Interviewer: The target is the very short patch repair endonuclease from Veillonellaceae: MARIRSKDTKSEIWLRKKLFAKGYRYRKNVKNVKGHPDAWFSRYNIALFIHGCFWHRHKGGRYAYMPKSRIEFWTDKFQKNVERDQTVRNELEAARIKMLIIWECMIKQMMRQEQYSDEVLNQIEDFL

The starting antibody Fv, numbered sequentially along its heavy chain (HC) and light chain (LC), is: VH: QVQLVQSGAEVKKPGSSVKVSCKASGGSLSNSRVSWVRQAPGQGLEWMGGIIVLLEGINYAQKFQGRVTITADESSAYMELSSLRSEDTAVYYCATPDKKTGSRAMAYWGQGTLVTVSS VL: DIQMTQSPSTLSASVGDRVTITCRASQNVNNYLAWYQQKPGKAPNLLIYKASSLYTGVPSRFSGSGSGTEFTLTISSLQPDDLATYYCQQSKKGYTFGQGTKVEVK

Computed backbone of the complex, before any changes:
């Protein structure tokens, strides 16, 4: 029996509602898909990940700063997260599971700008 | 008007890897699909895989699954082919669609990168 | 994978001739079909997208037709500049090129 244990942010909830409104159906918190994707689209064999820019080190992102204190601690923690993300991508690719990444900062921009939202959603649809 | 500029020709030994770069000049790849296509001497065009840059969504042709790695950032895309064989001698192209067409057709092509695999 | 079969593999034609190249998909690709022209030593050039739409700057003697599984590229009056190899390509599910059609001048 799977238990939902993630805290949904406003951004995550907003994105899921948009995808559901467009007719896409997915499962949350699937344990048997590597990396525990935020949404699993079994119909398309696609794993969707919503990455926080701080934790997953979104390059060029405003929120991926390096904390000024405890630098050695944060460097090690961030490196382990980046290595795990790459491992998950490699494992999903070996299993022939397609992967999409949506950064939280992208979702925030989608919430502010309808044209950007349409562009991102169109690219998701093109991938499916 | 985006121009795609690829890295230079390479000579490689069997069993090694090659990484070819593709840089957008005067623009960005961030809202684009980038495909990699190769052509062996005297042969036809062969799609290897591609990436939807914004979403890091990657598709590989079945033939290259397990040997090819495609990555990208805002201005550049990369294709790495491992465990090279003499049959991998080819010109490698990157290509992107023209957004104005609303089509996946590859409108913009890099100049090509010759990769020669020989002992 | 969706297989794309072109015919003929090679054709010879005179300047002014009407040239027709066909492309068959192993399964329905709707209108996700493009045609490319390639000259020796050069990257391909896009001619036709969405089966029948002429790309910007392509001469009007080129046209595309068909949908689903069978497609045709037509050159209404062959010019010397049209001597090249032509490829069809589906983009509905991944990408697959046809094997190419080399057009030669008699």
């Amino acid at each position: 029996m799977a238990r939902i244990r993630s805290k949904d942010t406003k951004s995550e909830i907003w994105l899921r509602k948009k995808l559901f409104a467009k007719g896409y159906r997915y499962r949350k918190n699937v344990k048997n898909v590597k990396g525990h994707p935020d949404a699993w689209f079994s119909r398309y064999n696609i794993a969707l990940f919503i990455h926080g820019c701080f934790w997953h080190r979104h390059k060029g992102g405003r929120y991926a700063y390096m904390p000024k204190s405890r630098i050695e601690f944060w460097t090690d923690k961030f490196q382990k997260n980046v290595e795990r993300d790459q491992t998950v991508r490699n494992e999903l690719e070996a299993a022939r599971i397609k992967m999409l990444i949506i950064w939280e900062c992208m979702i925030k921009q989608m919430m502010r700008q309808e044209q950007y939202s349409d562009e991102v959603l169109n690219q998701i649809e093109d991938f499916l | 008007q985006v121009q795609l500029v690829q890295s230079g020709a390479e000579v490689k030994k069997p069993g090694s890897s090659v990484k070819v770069s593709c840089k957008a000049s005067g623009g960005s790849l961030s809202n684009s699909r980038v495909s990699w296509v190769r052509q062996a001497p005297g042969q036809g065009l062969e799609w290897m895989g591609g990436i939807i840059v914004l979403l890091e969504g990657i598709n590989y042709a079945q033939k290259f699954q397990g040997r090819v790695t495609i990555t990208a950032d805002e201005s550049s895309a990369y294709m790495e082919l491992s465990s090279l064989r003499s049959e991998d001698t080819a010109v490698y192209y990157c290509a992107t669609p023209d957004k104005k067409t609303g089509s996946r057709a590859m409108a913009y092509w890099g100049q090509g990168t010759l990769v020669t695999v020989s002992s | 994978d969706i297989q794309m079969t072109q015919s003929p593999s090679t054709l010879s034609a005179s300047v002014g001739d009407r040239v027709t190249i066909t492309c068959r998909a192993s399964q329905n690709v709707n209108n996700y079909l493009a045609w490319y022209q390639q000259k020796p030593g050069k990257a391909p050039n896009l001619l036709i997208y969405k089966a029948s739409s002429l790309y910007t700057g392509v001469p009007s003697r080129f046209s595309g037709s068909g949908s689903g599984t069978e497609f045709t590229l037509t050159i209404s009056s062959l010019q010397p500049d049209d001597l090249a190899t032509y490829y069809c390509q589906q983009s509905k599910k991944g990408y697959t090129f046809g094997q190419g059609t080399k057009v030669e001048v008699k």

Designer: Every structure here, and every gain, loss or tie, is computed rather than measured.

Interviewer: In CDR-H2, HC L55 packs against target L100, I102, Q123 and I124 and forms a backbone hydrogen bond with I101, while HC I58 only grazes the target. Do L55T and I58L make a better binder?

Designer: No, a far worse one, by prediction. No reliable pose emerges. Threonine may be too small and polar for that largely hydrophobic patch, but the edits aren't separated.

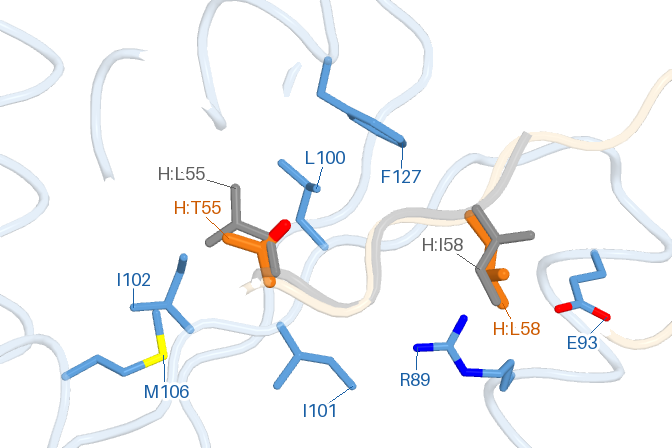
HC L55T and I58L near target L100, I101, I102 and R89, with old side chains gray, new ones orange and target residues blue. Throughout, dashed lines are the polar contacts of just the one model drawn; the discussion ignores those that don't recur across predictions.

Interviewer: Is HC L55V favourable alongside HC N59Y, which replaces a CDR-H2 asparagine lying against target K98 and F127?

Designer: No, the prediction is unfavourable. Valine keeps the backbone bond but no longer reaches target I124, and tyrosine only brushes K98. Either loss could outweigh the contacts gained elsewhere.

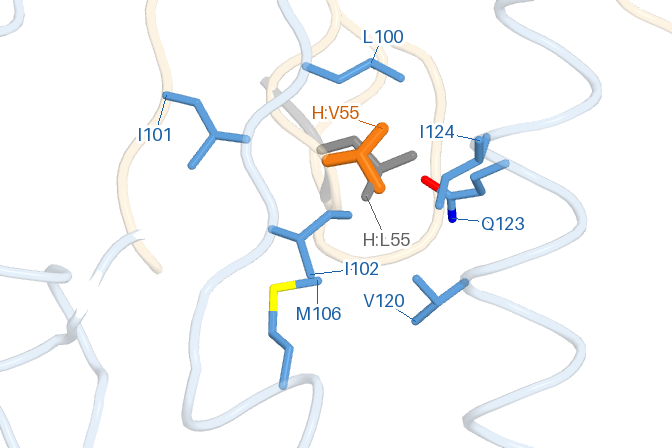
HC L55V among target L100, I102, Q123 and I124.

Interviewer: Does HC N59S reduce binding when paired with HC D98S, at a CDR-H3 position without steady target contact?

Designer: No, predicted binding increases, and this candidate becomes the reference. Neither serine makes substantial contact, but HC S103 now hydrogen-bonds to target D126. The CDR-H3 loop may settle differently, though neither edit can take sole credit.

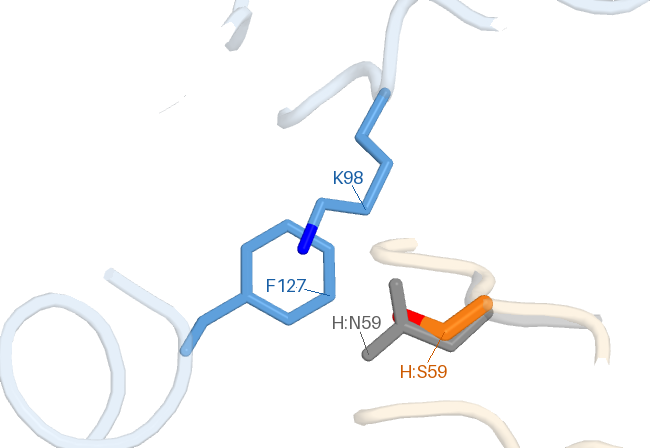
HC N59S beside target K98 and F127.

Interviewer: HC L54, in CDR-H2, rests on target M106 and Q123. HC R104, in CDR-H3, packs against target D126 and hydrogen-bonds to its backbone. Tell me whether L54V with R104Y affects binding.

Designer: It seems to: predicted binding weakens sharply, with no dependable pose. Shortening the leucine or removing a positive charge near an aspartate could each be responsible.

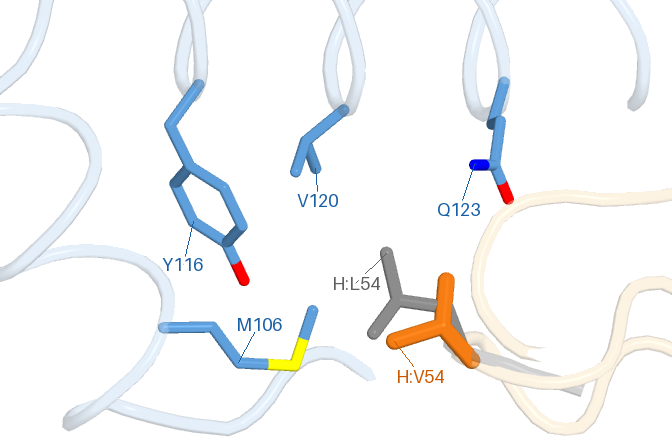
HC L54V near target M106 and Q123.

Interviewer: HC I58 still only skims target R89, E93 and their neighbours. Does I58L with HC R104V damage the interface?

Designer: Yes, binding likely suffers in the model. The leucine packs against target R89, but valine loses the arginine's hold on D126, which I suspect is the cost.

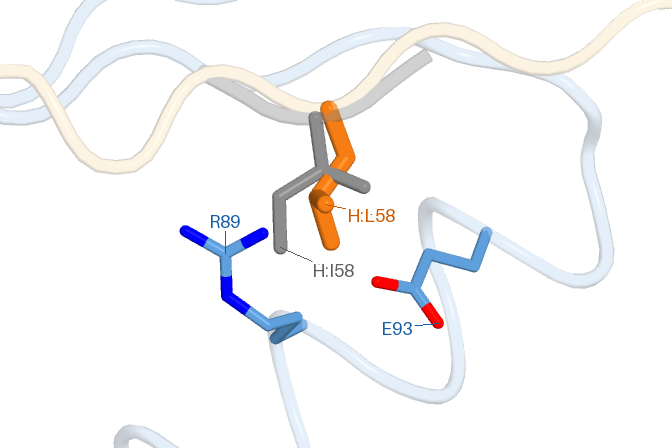
HC I58L beside target R89 and E93.

Interviewer: Back at the leucine against target L100, I102 and I124, does HC L55S alone make a better binder?

Designer: No, a much worse one is predicted, without a convincing pose. Together with the threonine and valine candidates, this suggests the position needs a hydrophobic side chain with leucine's reach.

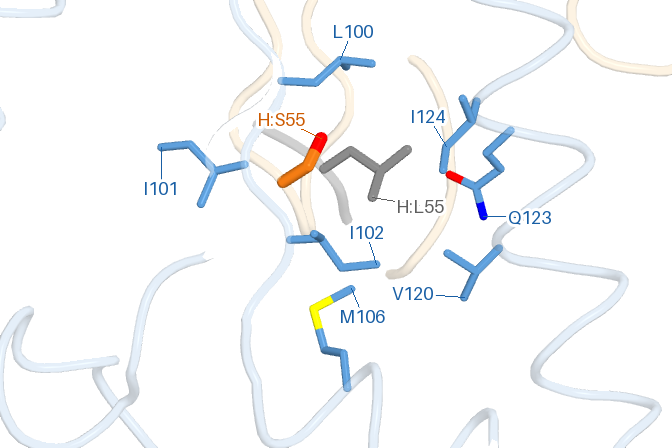
HC L55S laid onto the earlier design's pose, near target L100, I102 and I124.

Interviewer: HC G57, in CDR-H2, makes only glancing contact with target M99, L100 and F127. Is G57A favourable?

Designer: It is about neutral in the prediction, so the reference stays. The added methyl packs against target L100 and F127, while HC S103 loses its packing on D126, perhaps offsetting that.

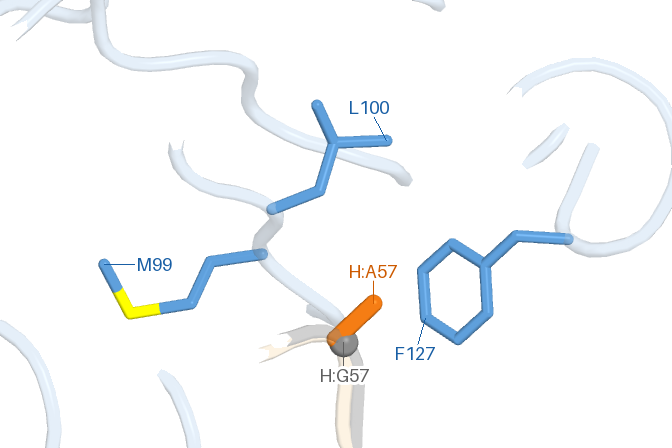
HC G57A beside target M99, L100 and F127.

Interviewer: LC N30, in CDR-L1, has no steady target contact. Does N30D reduce binding?

Designer: No, predicted binding holds. The aspartate finds no partner either, so its charge probably matters little here.

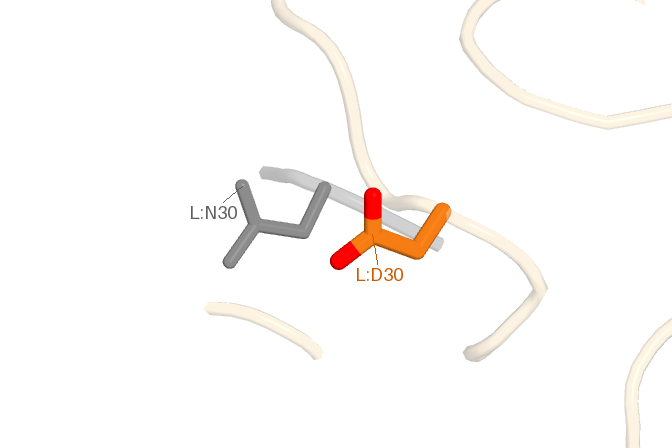
LC N30D, with no target residue close enough to draw.

Interviewer: Tell me whether HC L54Y, replacing the leucine on target M106 and Q123, affects binding.

Designer: It seems to: computed binding weakens greatly. Tyrosine keeps those contacts and adds target V120, but HC E56 loses its hydrogen bond to target W103, while gaining a salt bridge with R89. The ring may push the loop out of position.

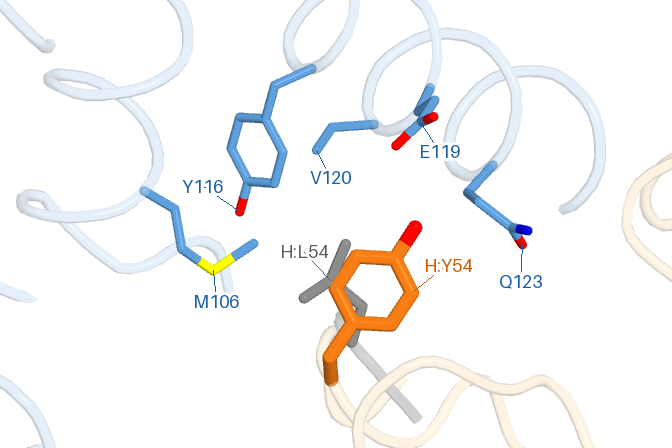
HC L54Y among target M106, V120 and Q123.

Interviewer: Does HC L54I damage the interface together with HC S103I, which replaces the CDR-H3 serine bonded to target D126?

Designer: Yes, modelled binding suffers. HC I54 keeps target M106 but loses Q123. HC I103 packs against target Q123 and D126 without a hydrogen bond, and HC R33 loses its bond to the D126 backbone. Altered branching or lost polar contacts could explain it.

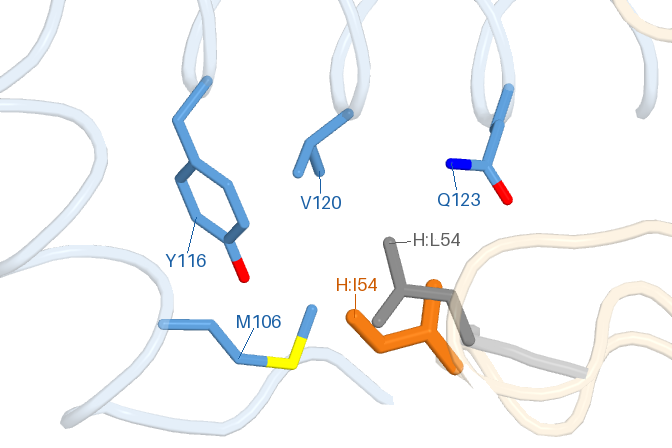
HC L54I near target M106 and Q123.

Interviewer: At that same serine, does HC S103Q make a better binder?

Designer: No, the prediction is about the same. Glutamine lies against target Q123 and D126, and the extra packing may make up for the lost hydrogen bond.

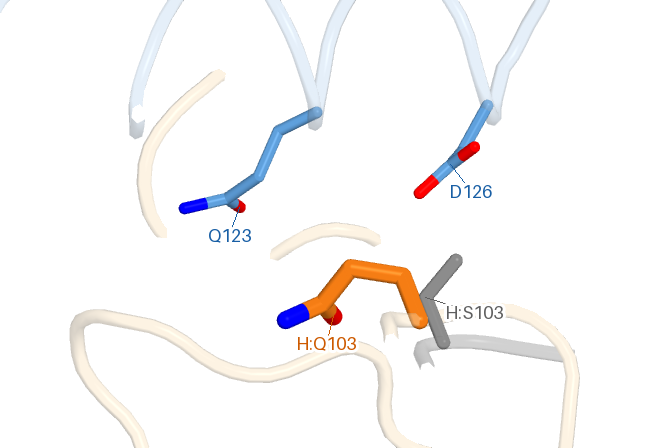
HC S103Q beside target Q123 and D126.

Interviewer: Is HC L54F favourable against target M106 and Q123?

Designer: No, it is predicted to be unfavourable. Like tyrosine, it reaches target V120 and costs the bond from HC E56 to target W103. HC R33 and I52 also lose contacts. Even without a hydroxyl, a ring seems to disturb its neighbours.

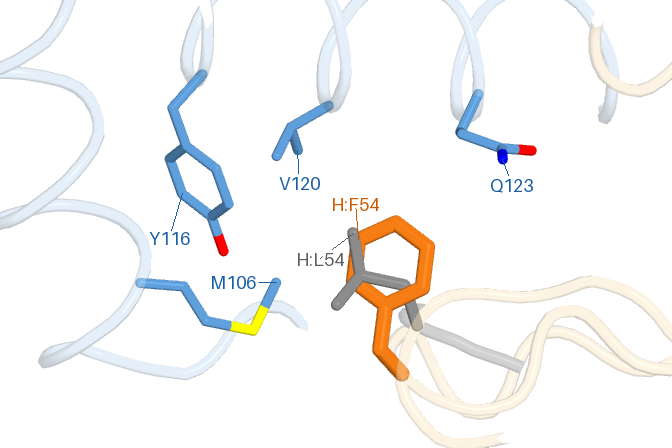
HC L54F among target M106, V120 and Q123.

Interviewer: Do HC G57I, at the glycine skimming target L100 and F127, and HC S103Y, at the serine on target D126, reduce binding?

Designer: Yes, greatly, according to the prediction, which gives no trustworthy pose. Both add considerable bulk, and either might crowd the interface.

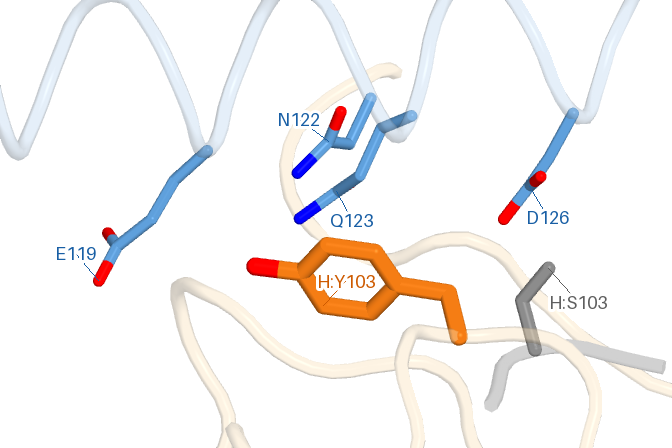
HC S103Y near target E119, Q123 and D126.

Interviewer: HC I52, in CDR-H2, packs against target Q123 and F127. Tell me whether I52F with HC S103D affects binding.

Designer: It seems to: predicted binding falls steeply, and no clear pose forms. The ring may not fit, or the aspartate may repel target D126.

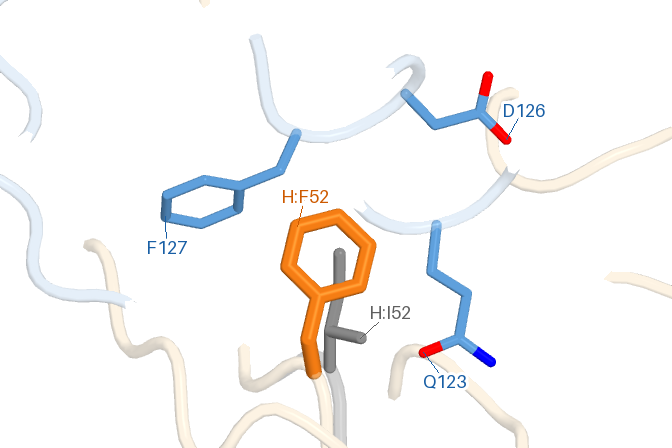
HC I52F near target Q123, D126 and F127.

Interviewer: At the same glycine and serine as before, does HC G57A with HC S103R damage the interface?

Designer: No, it is predicted to benefit binding, and this becomes the reference. Alanine packs against target L100 and F127, although HC L55 loses L100. Arginine lies along target Q123 and forms salt bridges with E119 and D126. Since G57A alone is neutral, the gain probably comes from that long, positive side chain bridging acidic residues on the helix.

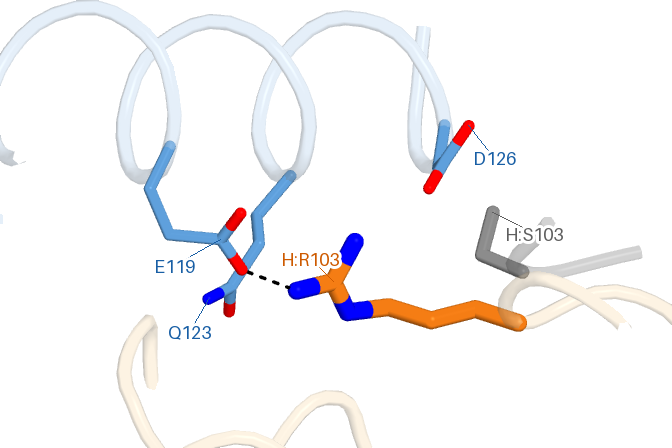
HC S103R beside target E119, Q123 and D126.

Interviewer: LC Y95, in CDR-L3, has no steady target contact. Does Y95F make a better binder?

Designer: Yes, the prediction improves, so it is kept. Phenylalanine makes no steady contact either, but HC R103 gains packing on target D126, and HC R104 gains a hydrogen bond to the target's E125 backbone. The effect looks indirect, and the contacts don't show how it arises.

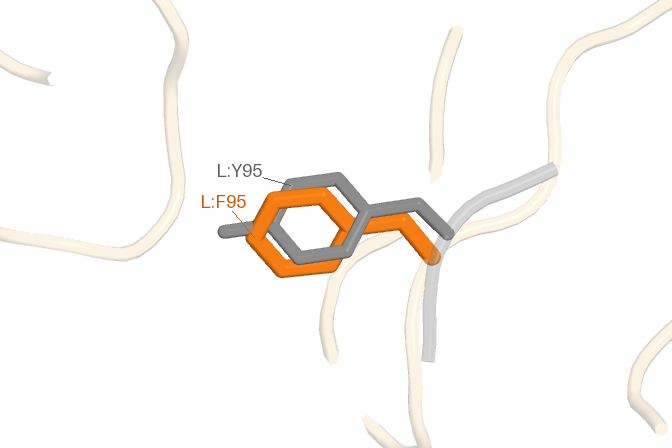
LC Y95F, with no target residue close enough to draw.

Interviewer: Which design is best overall?

Designer: The one carrying HC G57A, N59S, D98S and S103R with LC Y95F. It has a confident modelled interface and is predicted to bind far better than the start: VH: QVQLVQSGAEVKKPGSSVKVSCKASGGSLSNSRVSWVRQAPGQGLEWMGGIIVLLEAISYAQKFQGRVTITADESSAYMELSSLRSEDTAVYYCATPSKKTGRRAMAYWGQGTLVTVSS VL: DIQMTQSPSTLSASVGDRVTITCRASQNVNNYLAWYQQKPGKAPNLLIYKASSLYTGVPSRFSGSGSGTEFTLTISSLQPDDLATYYCQQSKKGFTFGQGTKVEVK

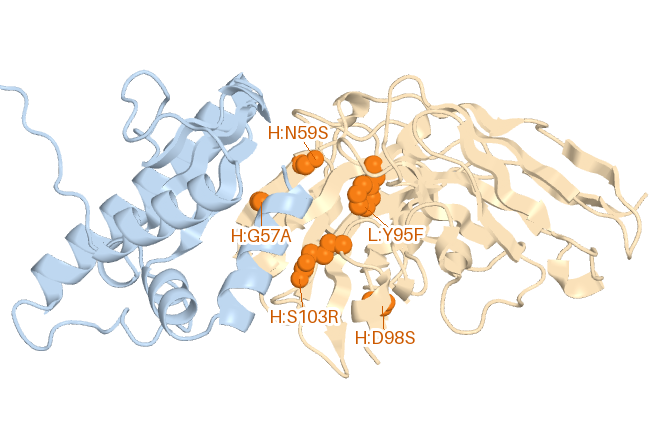
The final complex, with the target pale blue, the binder pale orange and side chains that differ from the start as orange spheres.

Interviewer: What does this target want from a binder?

Designer: The predictions favor a closely fitted CDR-H2. HC L55 bonds to the backbone of the target's strand at I101 and packs against Q123 and I124, HC L54 covers target M106, and HC E56 hydrogen-bonds to target W103. Leucine fares best at both 54 and 55. HC I52 and a small residue at 57 sit against target F127.

They also favor positive charge facing the acidic helix: HC R103 pairs with target E119 and D126, while HC R104 and R33 also hold D126. Phenylalanine at LC 95 appears to help indirectly.

Avoid rings at HC 54 and short or polar side chains at HC 55. On evidence from paired edits only, be wary of bulk at HC 52 or 57, aspartate or tyrosine at HC 103, and giving up the arginine at HC 104.